The target was a glutaredoxin domain-containing protein from Mesangiospermae: MDRVMKMASERAVVIFTLSSCCMCHTVTRLFCDLGVNALVHELDQDPRGKEMERALLKLLGRGPPVPAVFIGGKLVGGTNKIMSLHLGGELIPMLKNAGALWL

The starting binder was a 117-residue nanobody: QWQLVESGGGLVQAGGSLRLSCTASGFTVRDRYNGWYRQTAGNEREWVAFIDLRGGTAYADSVKGRFTISRDNAKNTVYLQMNSLKPEDTAVYYCAAYSLRYERSSWGQGTPVTVSS

The two are predicted to dock like this:
């Protein structure tokens, strides 16, 4: 838990992923297209990846543990939440408030 | 004025198919991120499908493999093809469009879908 939160604070946007996760690619590409320099952390390449995956399951409550998106050091959610925020027009203001977008 | 109008909803038996349409006026669907949501009585809207500016798609786990979102720029219309429908797919379906340029979302009025067992 604490390791996930520490790593999530390293950049304005941090995305925890697995290389086998197709929705992780979709979410990561959305942020890239928006001009966000997100920190993408692949759990399957981290020696503590399994413990972090369990922590993310706990934080998210339901569904898959990845993608897990943190903005401004706070958990925002997975694929469903990010797509909902973006289509609802809430994602961009959130990114600006966290300093992830230069304007 | 930017408007989205959904159509194609109705009553269908489980295992059946429906195609929802969402036609835009006042803007072009090509220039937008587009998606579909659904809502049952007493619950929050649930995201269903998404299509980006380049045609890349994403789906909620509950509909993946059964639903397909598409965009026809010539008709200024976004579609949701719904196959293998289940009673739990019963909801009011809303289409949405988000403009990155104007930082603005538009929503339709919704089209009801009922799937009987």
């Amino acid at each position: 838990m604490d390791r996930v939160m520490k790593m999530a604070s390293e950049r304005a946007v941090v995305i925890f992923t697995l290389s086998s996760c197709c929705m992780c690619h979709t979410v990561t590409r959305l942020f890239c297209d928006l001009g966000v320099n997100a920190l993408v952390h692949e759990l399957d390449q981290d020696p503590r990846g399994k413990e972090m995956e369990r922590a993310l399951l706990k934080l998210l409550g339901r569904g898959p543990p990845v993608p897990a998106v943190f903005i401004g050091g706070k958990l925002v959610g997975g694929t469903n939440k990010i797509m909902s925020l973006h289509l609802g027009g809430e994602l961009i203001p959130m990114l600006k408030n966290a300093g992830a977008l230069w304007l | 004025q930017w408007q989205l109008v959904e159509s194609g909803g109705g009553l269908v038996q489980a295992g059946g198919s429906l195609r929802l349409s969402c036609t835009a006026s006042g803007f072009t669907v090509r220039d937008r991120y587009n998606g579909w949501y659904r809502q049952t009585a007493g619950n929050e809207r649930e995201w269903v499908a998404f299509i980006d500016l380049r045609g890349g798609t994403a789906y909620a786990d509950s509909v993946k493999g059964r639903f397909t979102i598409s965009r026809d720029n010539a008709k200024n219309t976004v579609y949701l093809q719904m196959n293998s429908l289940k009673p739990e797919d019963t909801a009011v379906y809303y289409c949405a469009a988000y403009s990155l340029r104007y930082e603005r979302s538009s929503w339709g009025q919704g089209t009801p879908v009922t799937v009987s067992s």

The site was mostly helical. One target stretch ran from Cys22 to Leu34 and included the charged Arg29 and Asp33. Another ran from Thr79 to Lys96 and presented Met83, His86, Leu87 and Ile92. The nanobody met them with its three CDR loops and framework residues Tyr37 and Trp47.

Numbering is sequential along each chain, not by an antibody scheme, and every replacement was in the binder. All structures and binding effects were computed rather than measured, and may be mistaken.

## Round 1: positions 33, 54 and 100

The replacements were tyrosine 33 to phenylalanine, arginine 54 to phenylalanine and leucine 100 to threonine. On the target, the tyrosine had touched Leu30 and His86, the arginine Arg29 and Asp33, and the leucine Leu34 and Ile92. With these changes, the binder was predicted to grip far worse. It could not be placed reliably, though losing the arginine's salt bridge to Asp33 may have contributed.

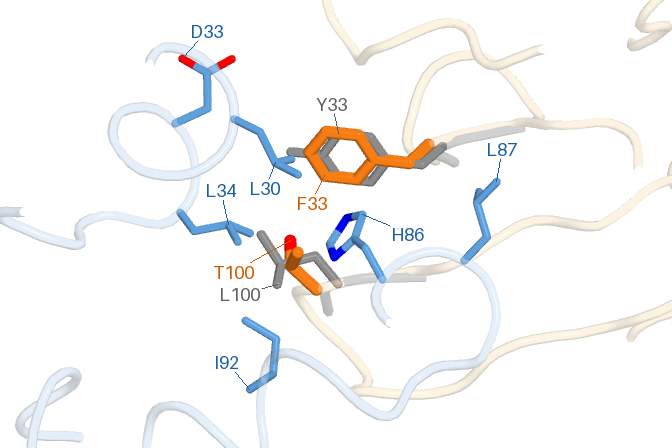
Tyrosine 33 to phenylalanine and leucine 100 to threonine (old side chains gray, new orange), with target Leu30, Leu34, His86 and Ile92 in blue. Only one of the repeated predictions is pictured each time, with dashes for its possible hydrogen bonds; the text goes by what most predictions agree on, which may be fewer bonds.

## Round 2: positions 97, 98 and 105

This round changed alanine 97 to valine, tyrosine 98 to threonine and serine 105 to asparagine. The alanine had grazed target Leu87, the tyrosine had covered His86, Leu87, Gly89 and Ile92, and the serine had hydrogen-bonded to the backbone from Leu87 to Gly89. The set was expected to render the binder far less potent than the incumbent. No dependable arrangement emerged to separate the effects.

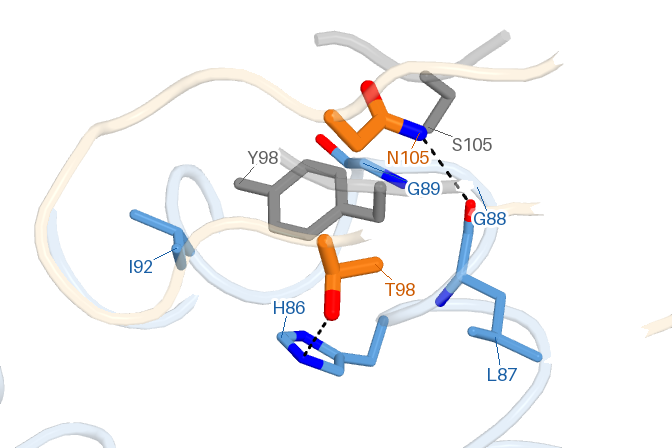
Serine 105 to asparagine and tyrosine 98 to threonine, near target His86 through Gly89.

## Round 3: position 58

Changing alanine 58 to asparagine altered a contact with target Met23. All told, the variant bound more weakly in the prediction. The asparagine kept Met23 and hydrogen-bonded to target Thr26, but binder Trp47 lost target Thr79. The larger side chain may have disturbed neighbouring packing.

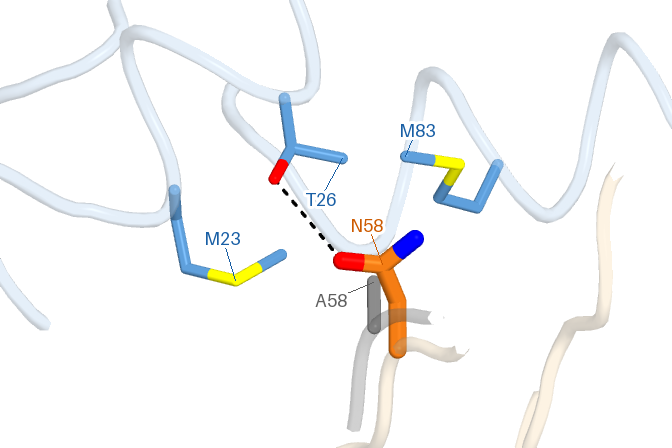
Alanine 58 to asparagine, with target Met23, Thr26 and Met83.

## Round 4: positions 34, 54 and 58

The replacements were asparagine 34 to aspartate, arginine 54 to asparagine and alanine 58 to leucine. The old residues had respectively grazed target Leu87, paired with Asp33 and touched Met23. Carrying these, the binder was predicted to be far weaker than the incumbent. Its placement was uncertain, leaving the removed salt bridge and added bulk as possible causes.

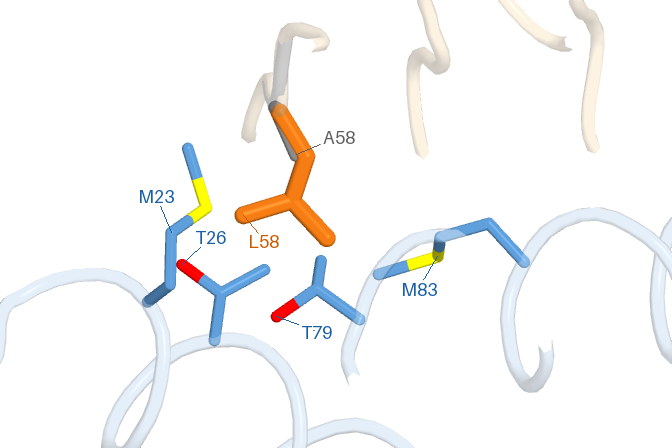
Alanine 58 to leucine, overlaid on the earlier pose beside target Met23, Thr26, Thr79 and Met83.

## Round 5: position 57

The change of threonine 57 to valine involved a residue that only brushed target Thr26. With it, the modelled grip was about the same, and the starting design stayed. The similarly sized valine just reached target Met23 and Thr26, suggesting that the hydroxyl had contributed little.

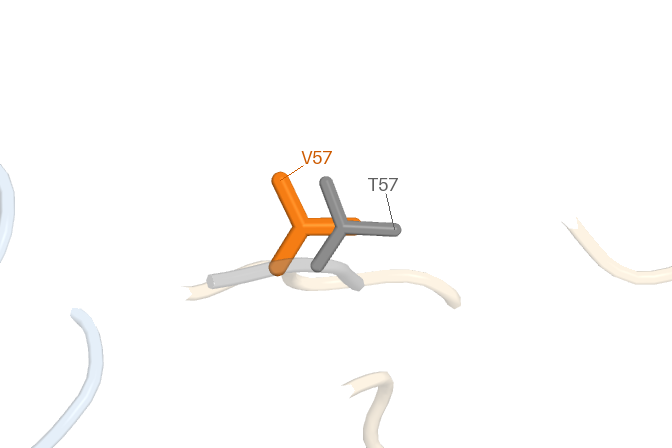
Threonine 57 to valine, with no target residue close enough to draw.

## Round 6: position 59

This round changed tyrosine 59 to tryptophan, where the old ring had scarcely reached target Met23. The replacement was predicted to make the binder more potent, and the variant became the incumbent. Tryptophan lay against target Cys22 and Met23, while binder Ala58 gained target Met83 and binder Asp61 gained target Pro64. The larger ring probably spanned a gap to these sulfur-containing side chains.

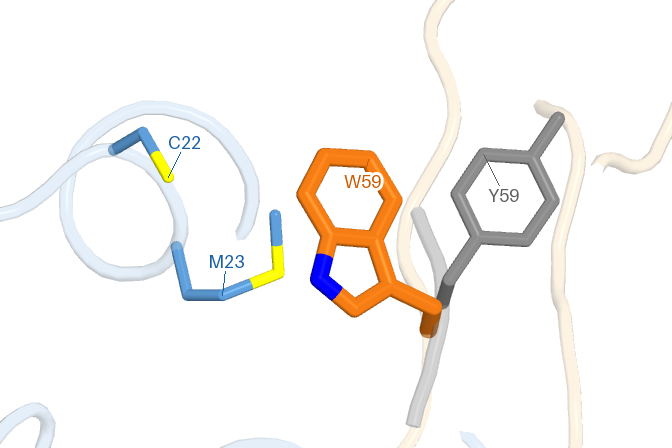
Tyrosine 59 to tryptophan, with target Cys22 and Met23.

## Round 7: positions 50, 58 and 105

The replacements were phenylalanine 50 to valine, alanine 58 to leucine and serine 105 to threonine. On the target, the phenylalanine had contacted Met83, His86 and Leu87, the alanine Met23 and Met83, and the serine Leu87 through Gly89. Overall, computed binding was far weaker. No trustworthy complex resulted, but valine plausibly left the ring's space unfilled.

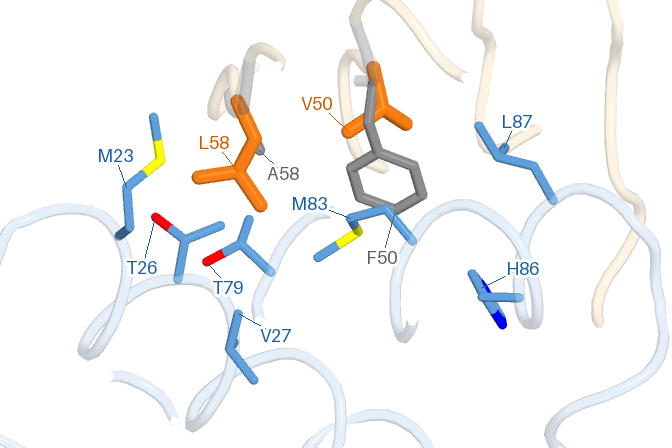
Alanine 58 to leucine and phenylalanine 50 to valine, near target Met23, Met83, His86 and Leu87.

## Round 8: positions 33, 96 and 103

This round changed tyrosine 33 to lysine, alanine 96 to valine and glutamate 103 to alanine. The tyrosine had met target Leu30 and His86, the alanine had grazed Leu87, and the glutamate had paired with Lys96. So altered, the binder was expected to be far weaker than the incumbent. Its contacts were unresolved, although removing both a ring and a salt bridge could have been costly.

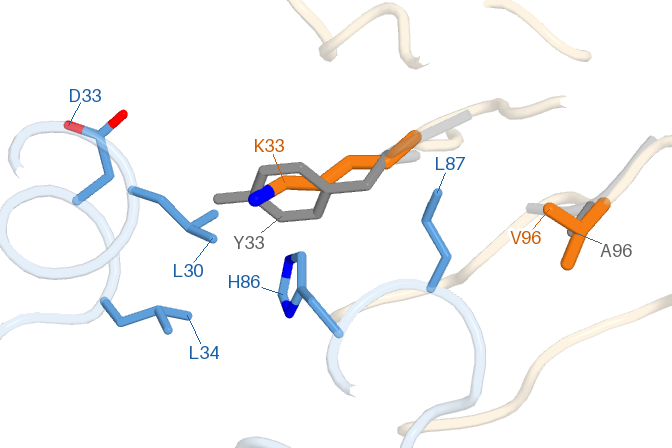
Tyrosine 33 to lysine and alanine 96 to valine, near target Leu30, His86 and Leu87.

## Round 9: positions 50, 52 and 58

The replacements were phenylalanine 50 to tyrosine, aspartate 52 to glutamine and alanine 58 to phenylalanine. The original ring had rested on target Met83, His86 and Leu87, the aspartate near the like-charged Asp33, and the alanine on Met23 and Met83. With these changes, the predicted grip was worse.

The binder shifted. Its new tyrosine hydrogen-bonded to target His86, the glutamine touched Asp33, and the new phenylalanine met Arg29 and Leu30. Binder Arg54 lost its salt bridge, one of several losses that may have outweighed the gains.

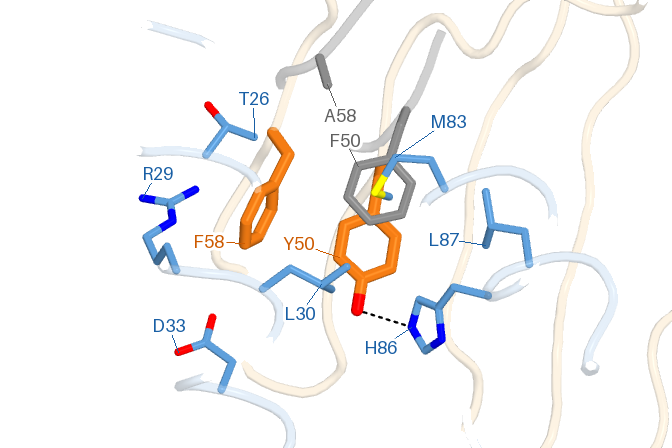
Phenylalanine 50 to tyrosine and alanine 58 to phenylalanine, near target Arg29, Leu30, Met83 and His86.

## Round 10: position 33

Changing tyrosine 33 to valine replaced a ring lying on target Leu30 and His86. This was expected to leave the binder less potent than the incumbent. Valine retained only His86, and despite gains elsewhere, binder Phe50, Ala58 and Leu100 lost some packing. The short, branched side chain probably could not span both target stretches.

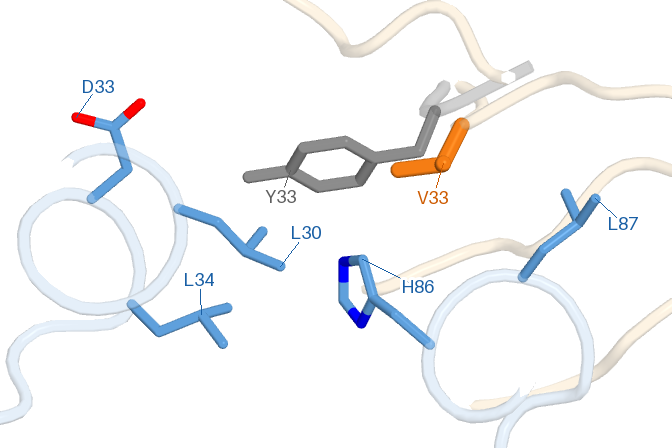
Tyrosine 33 to valine, with target Leu30, Asp33 and His86.

## Round 11: positions 34, 58 and 100

The replacements were asparagine 34 to aspartate, alanine 58 to leucine and leucine 100 to valine. The asparagine had brushed target Leu87, the alanine had touched Met23 and Met83, and the leucine Leu34 and Ile92. All told, the variant was modelled as binding far more weakly. It had no reliable placement. Leucine 58 recurred from rounds 4 and 7, suggesting crowding without isolating it.

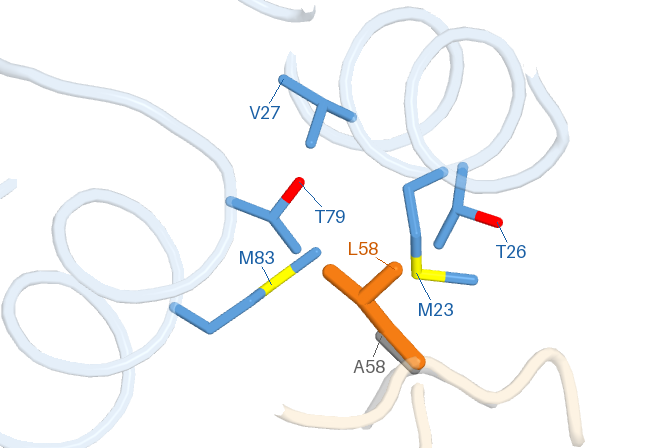
Alanine 58 to leucine, overlaid on the earlier pose near target Met23, Val27 and Met83.

## Round 12: position 59

This round changed tryptophan 59 to methionine, at the contact with target Cys22 and Met23. Carrying methionine, the binder was predicted to be weaker than the incumbent. The new residue only skimmed Met23, and the neighbouring contacts gained in round 6 disappeared. A broad, rigid ring apparently offered more than hydrophobicity alone.

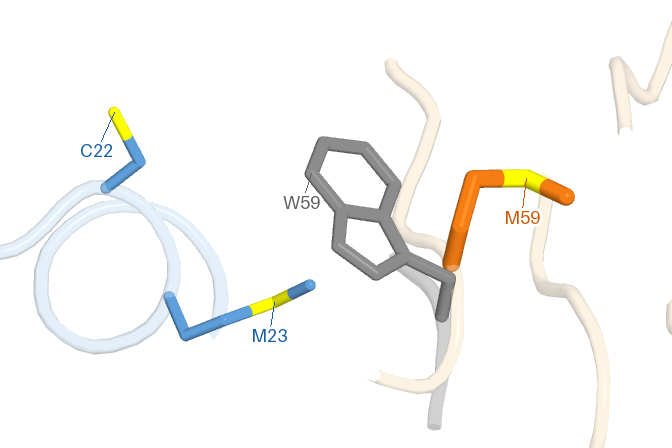
Tryptophan 59 to methionine, with target Cys22 and Met23.

## Round 13: position 52

The change of aspartate 52 to phenylalanine removed a negative charge near target Asp33. With it, the binder gripped worse in the prediction. The ring reached target Arg29 and Leu30, but binder Arg54 lost its salt bridge and binder Ala58 its packing. Accommodating the ring may have cost more than relieving the repulsion saved.

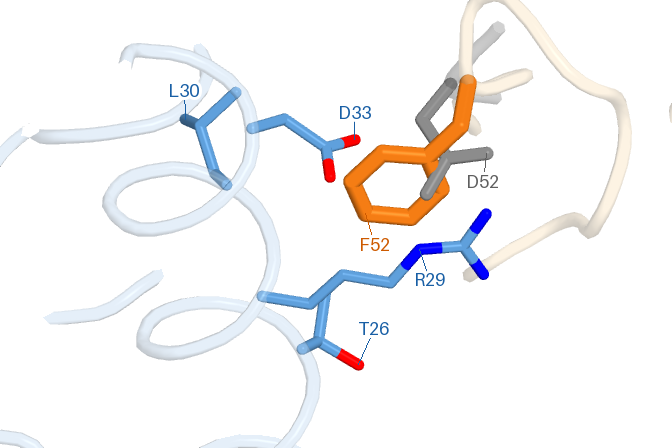
Aspartate 52 to phenylalanine, with target Thr26, Arg29, Leu30 and Asp33.

## Round 14: positions 34, 50 and 98

The replacements were asparagine 34 to glutamine, phenylalanine 50 to asparagine and tyrosine 98 to leucine. The old asparagine had grazed target Leu87, while both rings had pressed against His86 and Leu87. Together, the changes were expected to make the binder far less potent. No credible geometry emerged, perhaps because that patch lost much of its aromatic cover.

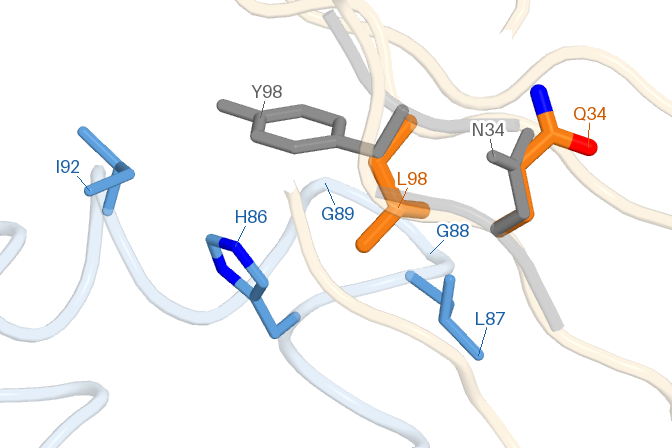
Tyrosine 98 to leucine and asparagine 34 to glutamine, overlaid on the earlier pose near target His86, Leu87 and Ile92.

## Round 15: position 98

This round changed tyrosine 98 to serine, where the ring had covered target His86, Leu87, Gly89 and Ile92. Overall, predicted binding was far weaker. Serine kept His86 and Leu87, hydrogen-bonding to the former, but no longer reached Gly89 or Ile92. A polar bond seemingly could not replace the ring's surface.

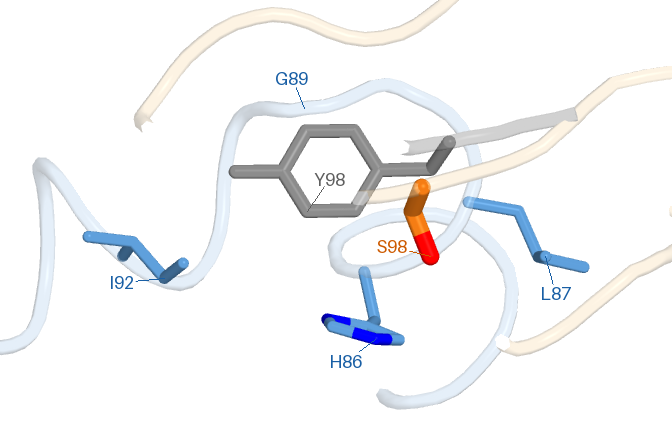
Tyrosine 98 to serine, with target His86, Leu87, Gly89 and Ile92.

## Round 16: positions 58, 98 and 103

The replacements were alanine 58 to leucine, tyrosine 98 to tryptophan and glutamate 103 to tyrosine. The alanine had touched target Met23 and Met83, the tyrosine the patch around His86 and Ile92, and the glutamate Lys96. Carrying these, the binder was computed to be far weaker than the incumbent. It could not be positioned with confidence, and either added bulk or the missing salt bridge might have been responsible.

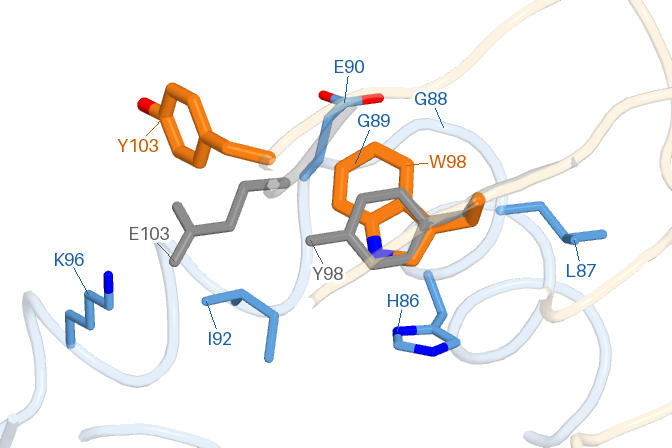
Tyrosine 98 to tryptophan and glutamate 103 to tyrosine, overlaid on the earlier pose near target His86, Ile92 and Lys96.

## Round 17: positions 33, 98 and 105

This round changed tyrosine 33 to histidine, tyrosine 98 to phenylalanine and serine 105 to valine. On the target, the first tyrosine had met Leu30 and His86, the second His86, Leu87, Gly89 and Ile92, and the serine had bonded to the Leu87 and Gly89 backbone. With these changes, the binder was predicted to grip better and became the incumbent.

Histidine hydrogen-bonded to target Asp33 and His86, phenylalanine kept His86 and Ile92, and valine made only glancing contact. Binder Tyr37 gained a bond to the backbone of target Gly88, while binder Phe50 traded target His86 for Thr26. Histidine's ability to donate and accept hydrogen bonds may have offset the losses, but no replacement was tested alone.

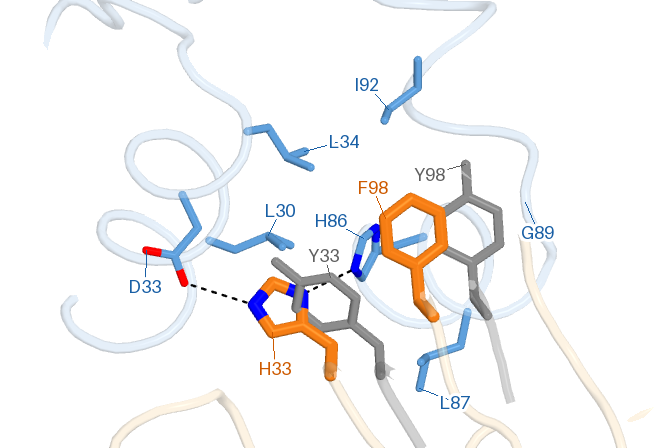
Tyrosine 33 to histidine and tyrosine 98 to phenylalanine, near target Asp33, His86 and Ile92.

## The resulting design

The best design carried His33, Trp59, Phe98 and Val105: QWQLVESGGGLVQAGGSLRLSCTASGFTVRDRHNGWYRQTAGNEREWVAFIDLRGGTAWADSVKGRFTISRDNAKNTVYLQMNSLKPEDTAVYYCAAFSLRYERVSWGQGTPVTVSS

Its predicted binding was far better than that of the starting design, with moderate confidence in the interface.

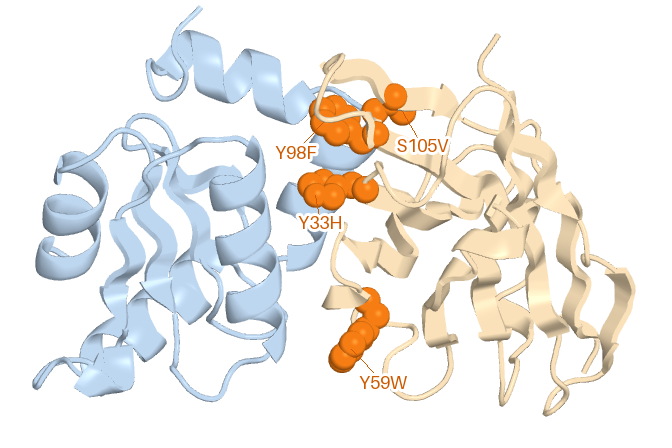
The whole final complex, with the target pale blue, the binder pale orange and the changed side chains as orange spheres.

The predictions favored tryptophan at binder position 59, against target Cys22 and Met23, the only gain traced to a single replacement. They also favored phenylalanine or tyrosine at 98, over target His86 and Ile92, and a side chain at 33 that spanned both target stretches, as histidine and tyrosine did. Binder Tyr37, Trp47 and Phe50 supplied further aromatic packing, though the first two were never varied. Binder Arg54 and Glu103 paired with target Asp33 and Lys96 and seemed worth keeping, although they were replaced only in combinations.

The predictions disfavored serine at 98, valine at 33, methionine at 59 and phenylalanine at 52. Every variant that enlarged binder Ala58 also fared worse, though only asparagine was tried alone. On balance, they favored keeping that position small and adding contacts that left the aromatic cover and salt bridges in place.